Substitutions in an antibody Fv modelled against a Rhodobacterales aldolase

The target is 2,4-dihydroxyhept-2-ene-1,7-dioic acid aldolase from Rhodobacterales, possibly just one domain of it. The site is a mostly helical surface mixing charged, aromatic and aliphatic side chains. All structures and outcomes here are computational predictions, and none has been tested experimentally.

Target sequence: MTMTQTGTFRTPNASRYLQQLCKHFEHKIAVDYDDRKGKAALPSGEATLAASDEALTVTVSAEDDPGLERARFIVDDHLKRFAFREDCQGMDWRAD

Starting Fv: VH: QVQLQESGPGLVKPSETLSLTCTVSGGSIDGDYWSWIRQPPGKGLEWIGYIYDNGYADYNPSLKSRVTISVDTSKKQFSLKLSSVTAADTAVYYCARGDELFFFPSLTIWGQGTMVTVSS VL: QSALTQPASVSGSPGQSITISCTGTSSDVGFLFLDSWYQQHPGKAPKFMIYDVNKRPSGVSNRFSGSKSGNTASLTISGLQAEDEADYYCSSLDYSFRLAFGGGTKLTVL

Numbering runs sequentially along each chain. Binder residues carry HC (heavy chain) or LC (light chain), and unprefixed residues belong to the target. Initially, HC CDR3 reaches His24, Lys28 and Ile74, HC CDR2 lies against Arg81 and Phe84, and LC aromatics meet Phe73.

The first round, HC p.Glu100Asp + LC p.Asp94Thr, ranks higher than the start and becomes the running best. HC Asp100 keeps the glutamate's hydrogen bonds to His24 and His78 and its salt bridges to Lys28 and Arg81. It also rests against His78, and the unfavourable proximity to Asp77 disappears. LC 94 makes no lasting contact either way, so the shorter acid is the likelier, though unproven, cause.

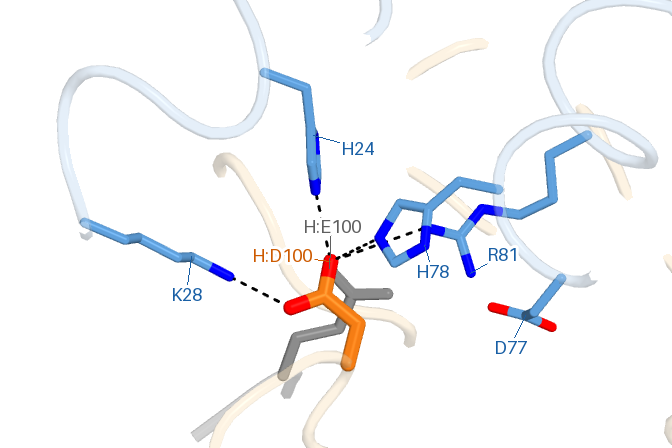
HC p.Glu100Asp, with the old side chain gray, the new one orange, and target His24, Lys28, Asp77, His78 and Arg81 blue. Here and below, any dashes link polar atoms that lie close in one sampled model; the text goes by what most predictions agree on, which may be fewer bonds.

HC p.Gly31Asp + HC p.Phe103Asp + LC p.Ser96Asn ranks far worse. HC 31 trades a backbone hydrogen bond to Lys28 for contact with His24, while HC Leu101 leaves Phe25 and Pro43. The other two positions had little contact to lose.

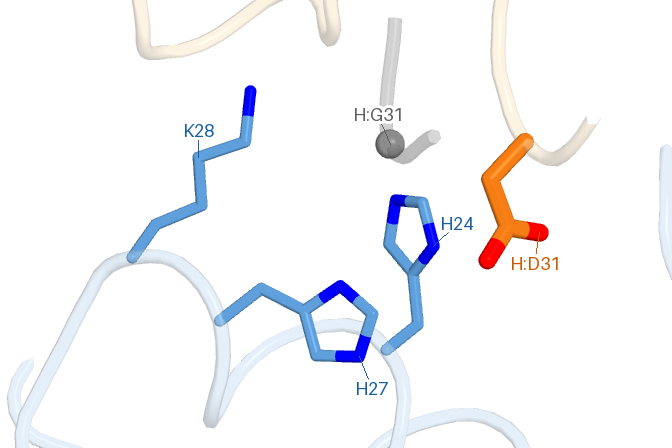
HC p.Gly31Asp beside His24, His27 and Lys28.

Predicted affinity is much lower with HC p.Asp100Asn + HC p.Phe104Tyr + LC p.Phe33Gly, and the complex cannot be modelled reliably. Together these remove the charge pairing with Lys28 and Arg81, add a hydroxyl to the ring against Phe73 and Ile74, and delete another ring touching Phe73. Any could be responsible.

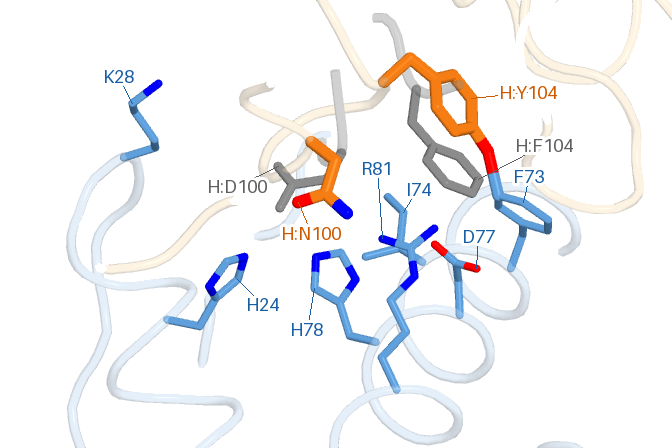
HC p.Asp100Asn + HC p.Phe104Tyr with His24, Lys28, Phe73, Ile74, Asp77, His78 and Arg81.

HC p.Phe102Asn + LC p.Leu32Phe is expected to hurt. The polar HC Asn102 gives up nonpolar contact with Ile29 and Pro43, and HC Asp100 loses its bridge to Lys28. New packing by LC Phe32 against Glu69, Arg70 and Phe73 apparently cannot compensate.

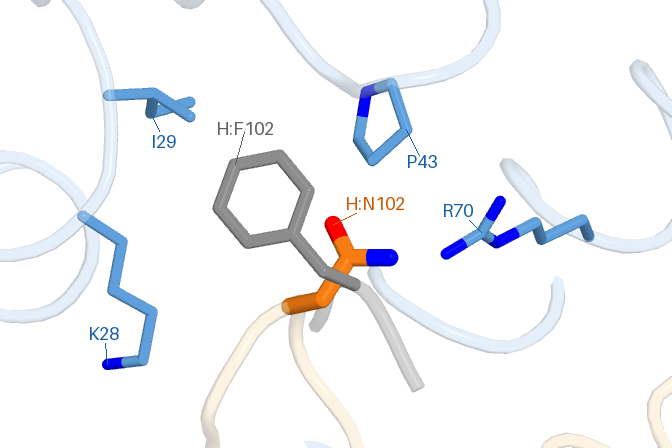
HC p.Phe102Asn near Lys28, Ile29, Pro43 and Arg70.

The next round, HC p.Tyr52Gln + LC p.Phe33Val + LC p.Phe97Lys, ranks much lower, and the Fv shifts. HC 52 loses His24 and Phe82, and LC 33 loses Glu69 and Phe73. LC Lys97 retains only Phe73 from the former ring's broad footprint and brings a positive charge near Lys80, where repulsion is plausible.

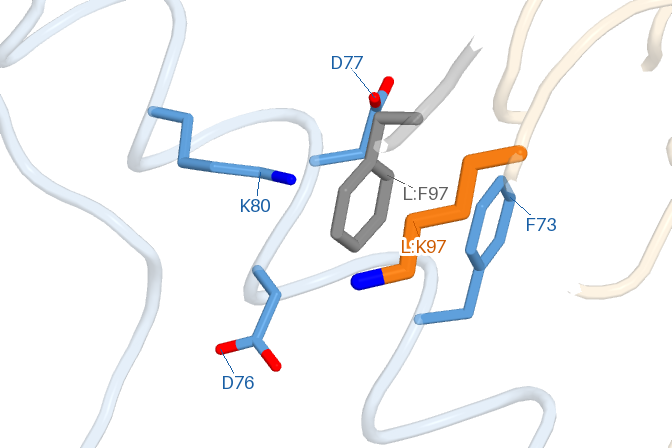
LC p.Phe97Lys with Phe73, Asp76, Asp77 and Lys80.

HC p.Phe102Leu + LC p.Phe31Ser + LC p.Phe33Met is expected to give a stronger binder, and all three are carried forward. HC Leu102 only grazes Ile29, Pro43 and Arg70, LC Ser31 brushes Glu69, and LC Met33 holds Glu69 while exchanging Phe73 for Pro66. HC Asp99 gains a salt bridge to Lys28. Shedding bulky rings may let the loops settle more favourably.

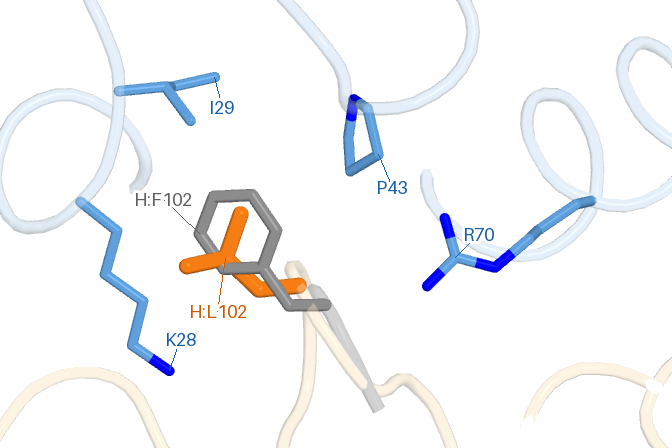
HC p.Phe102Leu near Lys28, Ile29, Pro43 and Arg70.

With HC p.Leu101Glu + HC p.Leu102Phe + LC p.Leu32Gln, the design ranks far worse. HC Leu101 had filled a patch formed by Phe25, Lys28, Ile29 and Ile74, whereas the glutamate merely skims Lys28. The binding geometry changes, and LC Gln32 reaches Pro66 and Glu69. A charge probably suits this largely nonpolar patch poorly.

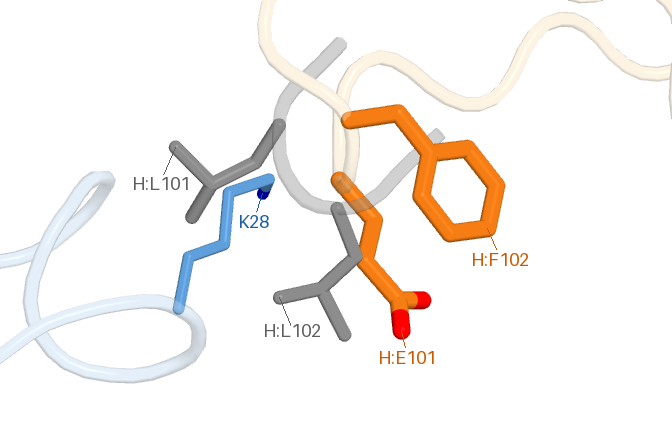
HC p.Leu101Glu + HC p.Leu102Phe near Lys28, with the old binder superposed on the new pose.

A much weaker binder is expected from HC p.Asp32Phe + HC p.Tyr52Glu + HC p.Tyr56Phe, which yields no dependable binding arrangement. The substitutions remove an acid paired with Lys28, replace a ring lying on Arg81, and strip the hydroxyl from another against Arg81 and Phe84. Their separate effects are unresolved.

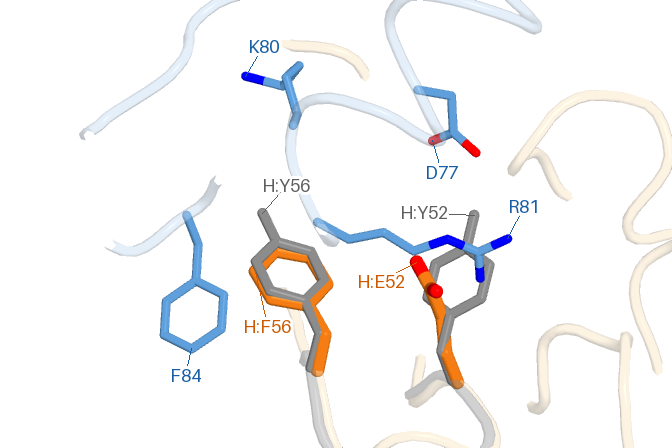
HC p.Tyr52Glu + HC p.Tyr56Phe, superposed on the earlier pose, with Asp77, Lys80, Arg81 and Phe84.

HC p.Asp32Asn + HC p.Asp99Glu + HC p.Leu101Ile ranks lower. Although each change is conservative, the Fv moves and all three positions disengage, losing the HC 32 and HC 99 bridges to Lys28 and the leucine's nonpolar packing. Side-chain length and branching may matter here alongside charge.

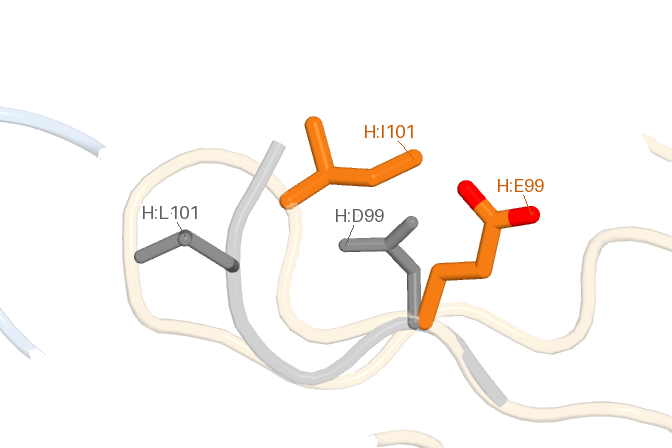
HC p.Leu101Ile + HC p.Asp99Glu, with the old binder superposed on the new pose and no target residue near enough to draw.

For HC p.Asp100Phe + HC p.Phe103Tyr + LC p.Tyr95Met, predicted affinity is far lower. HC Phe100 lies against His24, Lys28 and His78 but cannot reproduce the aspartate's hydrogen bonds or salt bridges. HC 103 still skims Arg70 and LC 95 still meets Phe73, making the lost polar network the leading explanation.

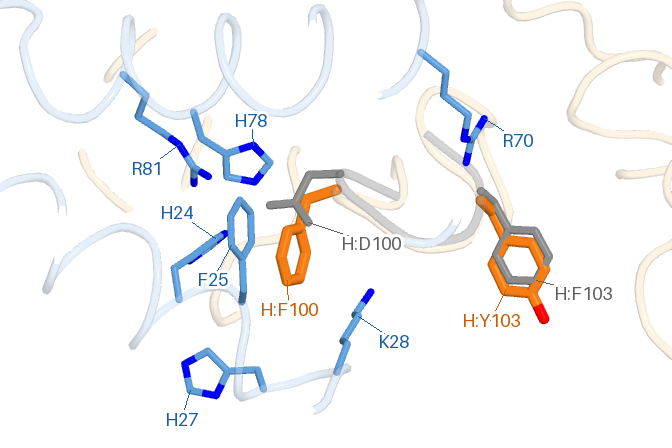
HC p.Asp100Phe + HC p.Phe103Tyr with His24, Phe25, His27, Lys28, Arg70, His78 and Arg81.

HC p.Phe103Asp + LC p.Met33Asn ranks worse. LC Asn33 preserves the packing against Pro66 and Glu69 and adds a hydrogen bond to Glu69. HC 103 remains marginal to Arg70, but HC Asp32 loses its bridge to Lys28, possibly an indirect effect.

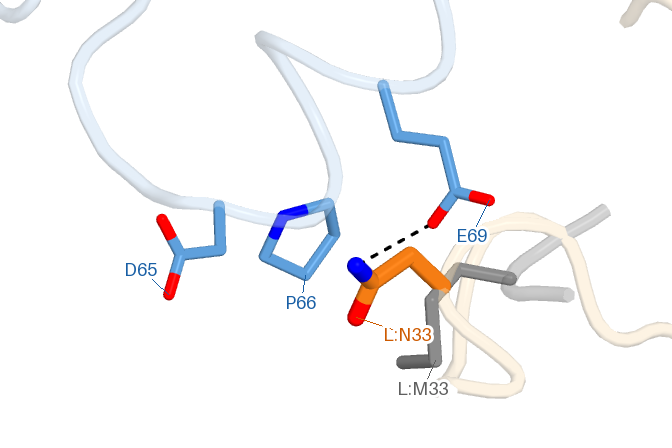
LC p.Met33Asn beside Asp65, Pro66 and Glu69.

HC p.Leu102Ile + LC p.Met33Asn + LC p.Leu93Ile ranks better and becomes the running best. HC Ile102 replaces glancing contacts with a backbone hydrogen bond to Arg70, LC Asn33 again bonds to Glu69, and LC Ile93 stays on Phe73. The asparagine's presence in both rounds suggests that HC Asp103 caused the preceding decline, although the credit here cannot be divided.

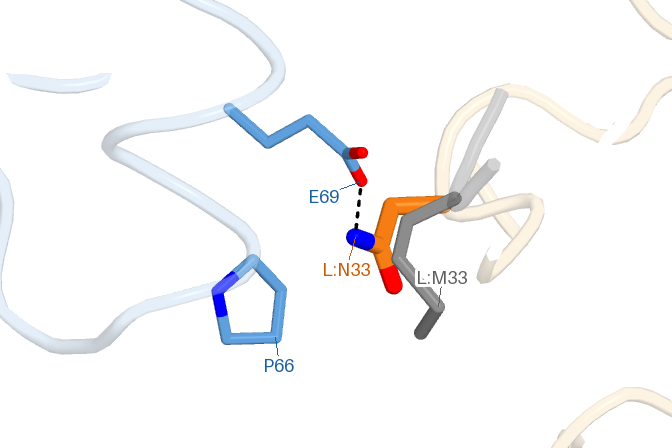
LC p.Met33Asn beside Pro66 and Glu69.

HC p.Gly31Asp + LC p.Asp35Val + LC p.Tyr95Ser is expected to hurt considerably. HC Asp31 hydrogen-bonds to His24, which the glycine only grazed, and LC 35 stays out of contact. The small LC Ser95 loses both the tyrosine's bond to Glu69 and its packing against Phe73, while LC Phe97 leaves Asp76 and Lys80.

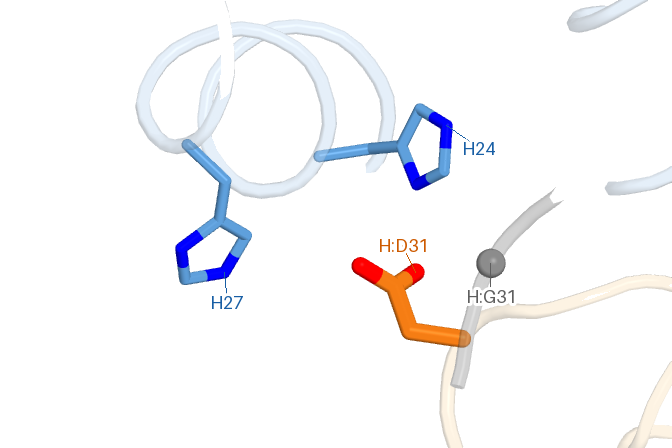
HC p.Gly31Asp beside His24 and His27.

The pair HC p.Gly31Asp + HC p.Asp53Ser ranks much lower. HC 31 just brushes His24 before and after, and HC 53 has no stable contact. The losses lie elsewhere, including the bond from LC Asn33 to Glu69, so local contacts do not explain the result.

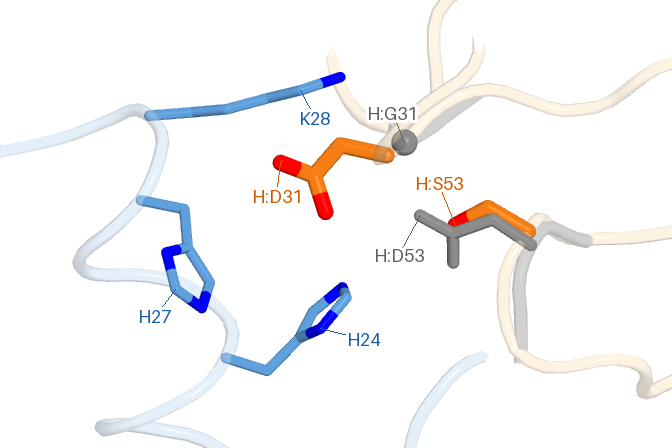
HC p.Gly31Asp + HC p.Asp53Ser near His24, His27 and Lys28, with the old binder superposed on the new pose.

Combining HC p.Gly31Asp + LC p.Asn54Ser gives far lower predicted affinity. LC 54 remains off the interface. HC Asp31 bonds to His24, but HC Asp32 and HC Asp100 lose their bridges to Lys28, and HC Leu101 leaves Phe25. Replacing the flexible glycine may disturb these neighbouring loops.

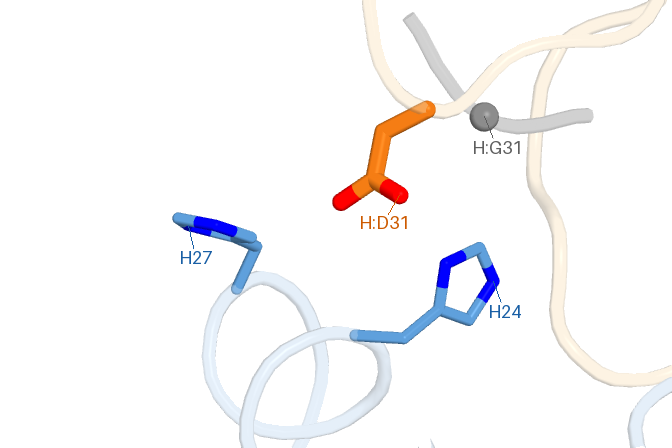
HC p.Gly31Asp with His24 and His27.

HC p.Gly31Asp + HC p.Phe103Asp + LC p.Asp35Val ranks worse. HC Asp31 engages His24, His27 and Lys28, while contacts at the other two positions are unchanged. HC Tyr52 loses His24 and Phe82 and bonds to Asp77 instead, so the added contacts seem to come at the expense of established ones.

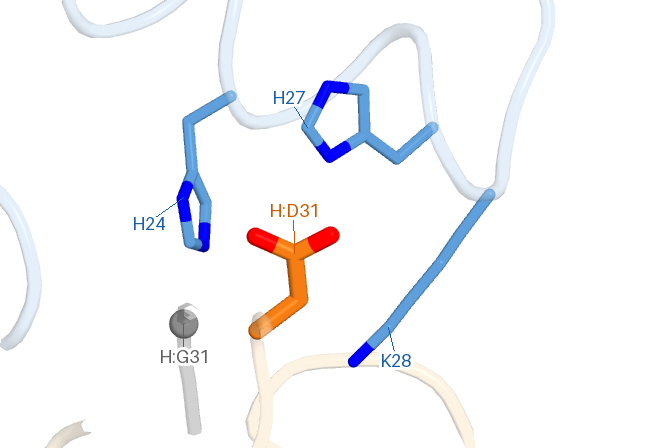
HC p.Gly31Asp among His24, His27 and Lys28.

The overall best comes from the twelfth round. It ranks far higher than the start, has a confidently predicted interface, and carries HC p.Glu100Asp + HC p.Phe102Ile + LC p.Phe31Ser + LC p.Phe33Asn + LC p.Leu93Ile + LC p.Asp94Thr.

Final Fv: VH: QVQLQESGPGLVKPSETLSLTCTVSGGSIDGDYWSWIRQPPGKGLEWIGYIYDNGYADYNPSLKSRVTISVDTSKKQFSLKLSSVTAADTAVYYCARGDDLIFFPSLTIWGQGTMVTVSS VL: QSALTQPASVSGSPGQSITISCTGTSSDVGSLNLDSWYQQHPGKAPKFMIYDVNKRPSGVSNRFSGSKSGNTASLTISGLQAEDEADYYCSSITYSFRLAFGGGTKLTVL

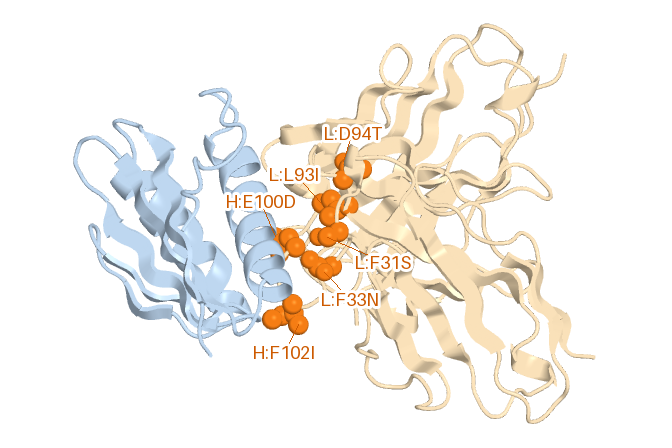
The final complex, with the target pale blue, the binder pale orange, and side chains differing from the start as orange spheres.

The predictions favour short acids around the target's basic cluster: HC Asp100 between His24, Lys28, His78 and Arg81, supported at Lys28 by HC Asp32 and HC Asp99. The adjoining nonpolar patch suits leucine at HC 101, with isoleucine at HC 102 bonding through its backbone to Arg70. Aromatics are favoured at HC 52 and HC 56 against Arg81, and at HC 104, LC 95 and LC 97 around Phe73. Glu69 accommodates hydrogen-bond donors such as LC Ser31 and LC Asn33.

Because substitutions were always combined, individual preferences remain inferences. The predictions argue against removing the charge at HC 100, introducing one at HC 101, or placing lysine near Lys80. Every variant with aspartate at HC 31 or HC 103 ranks lower, which favours retaining glycine and phenylalanine there even though both make little direct contact in the final design.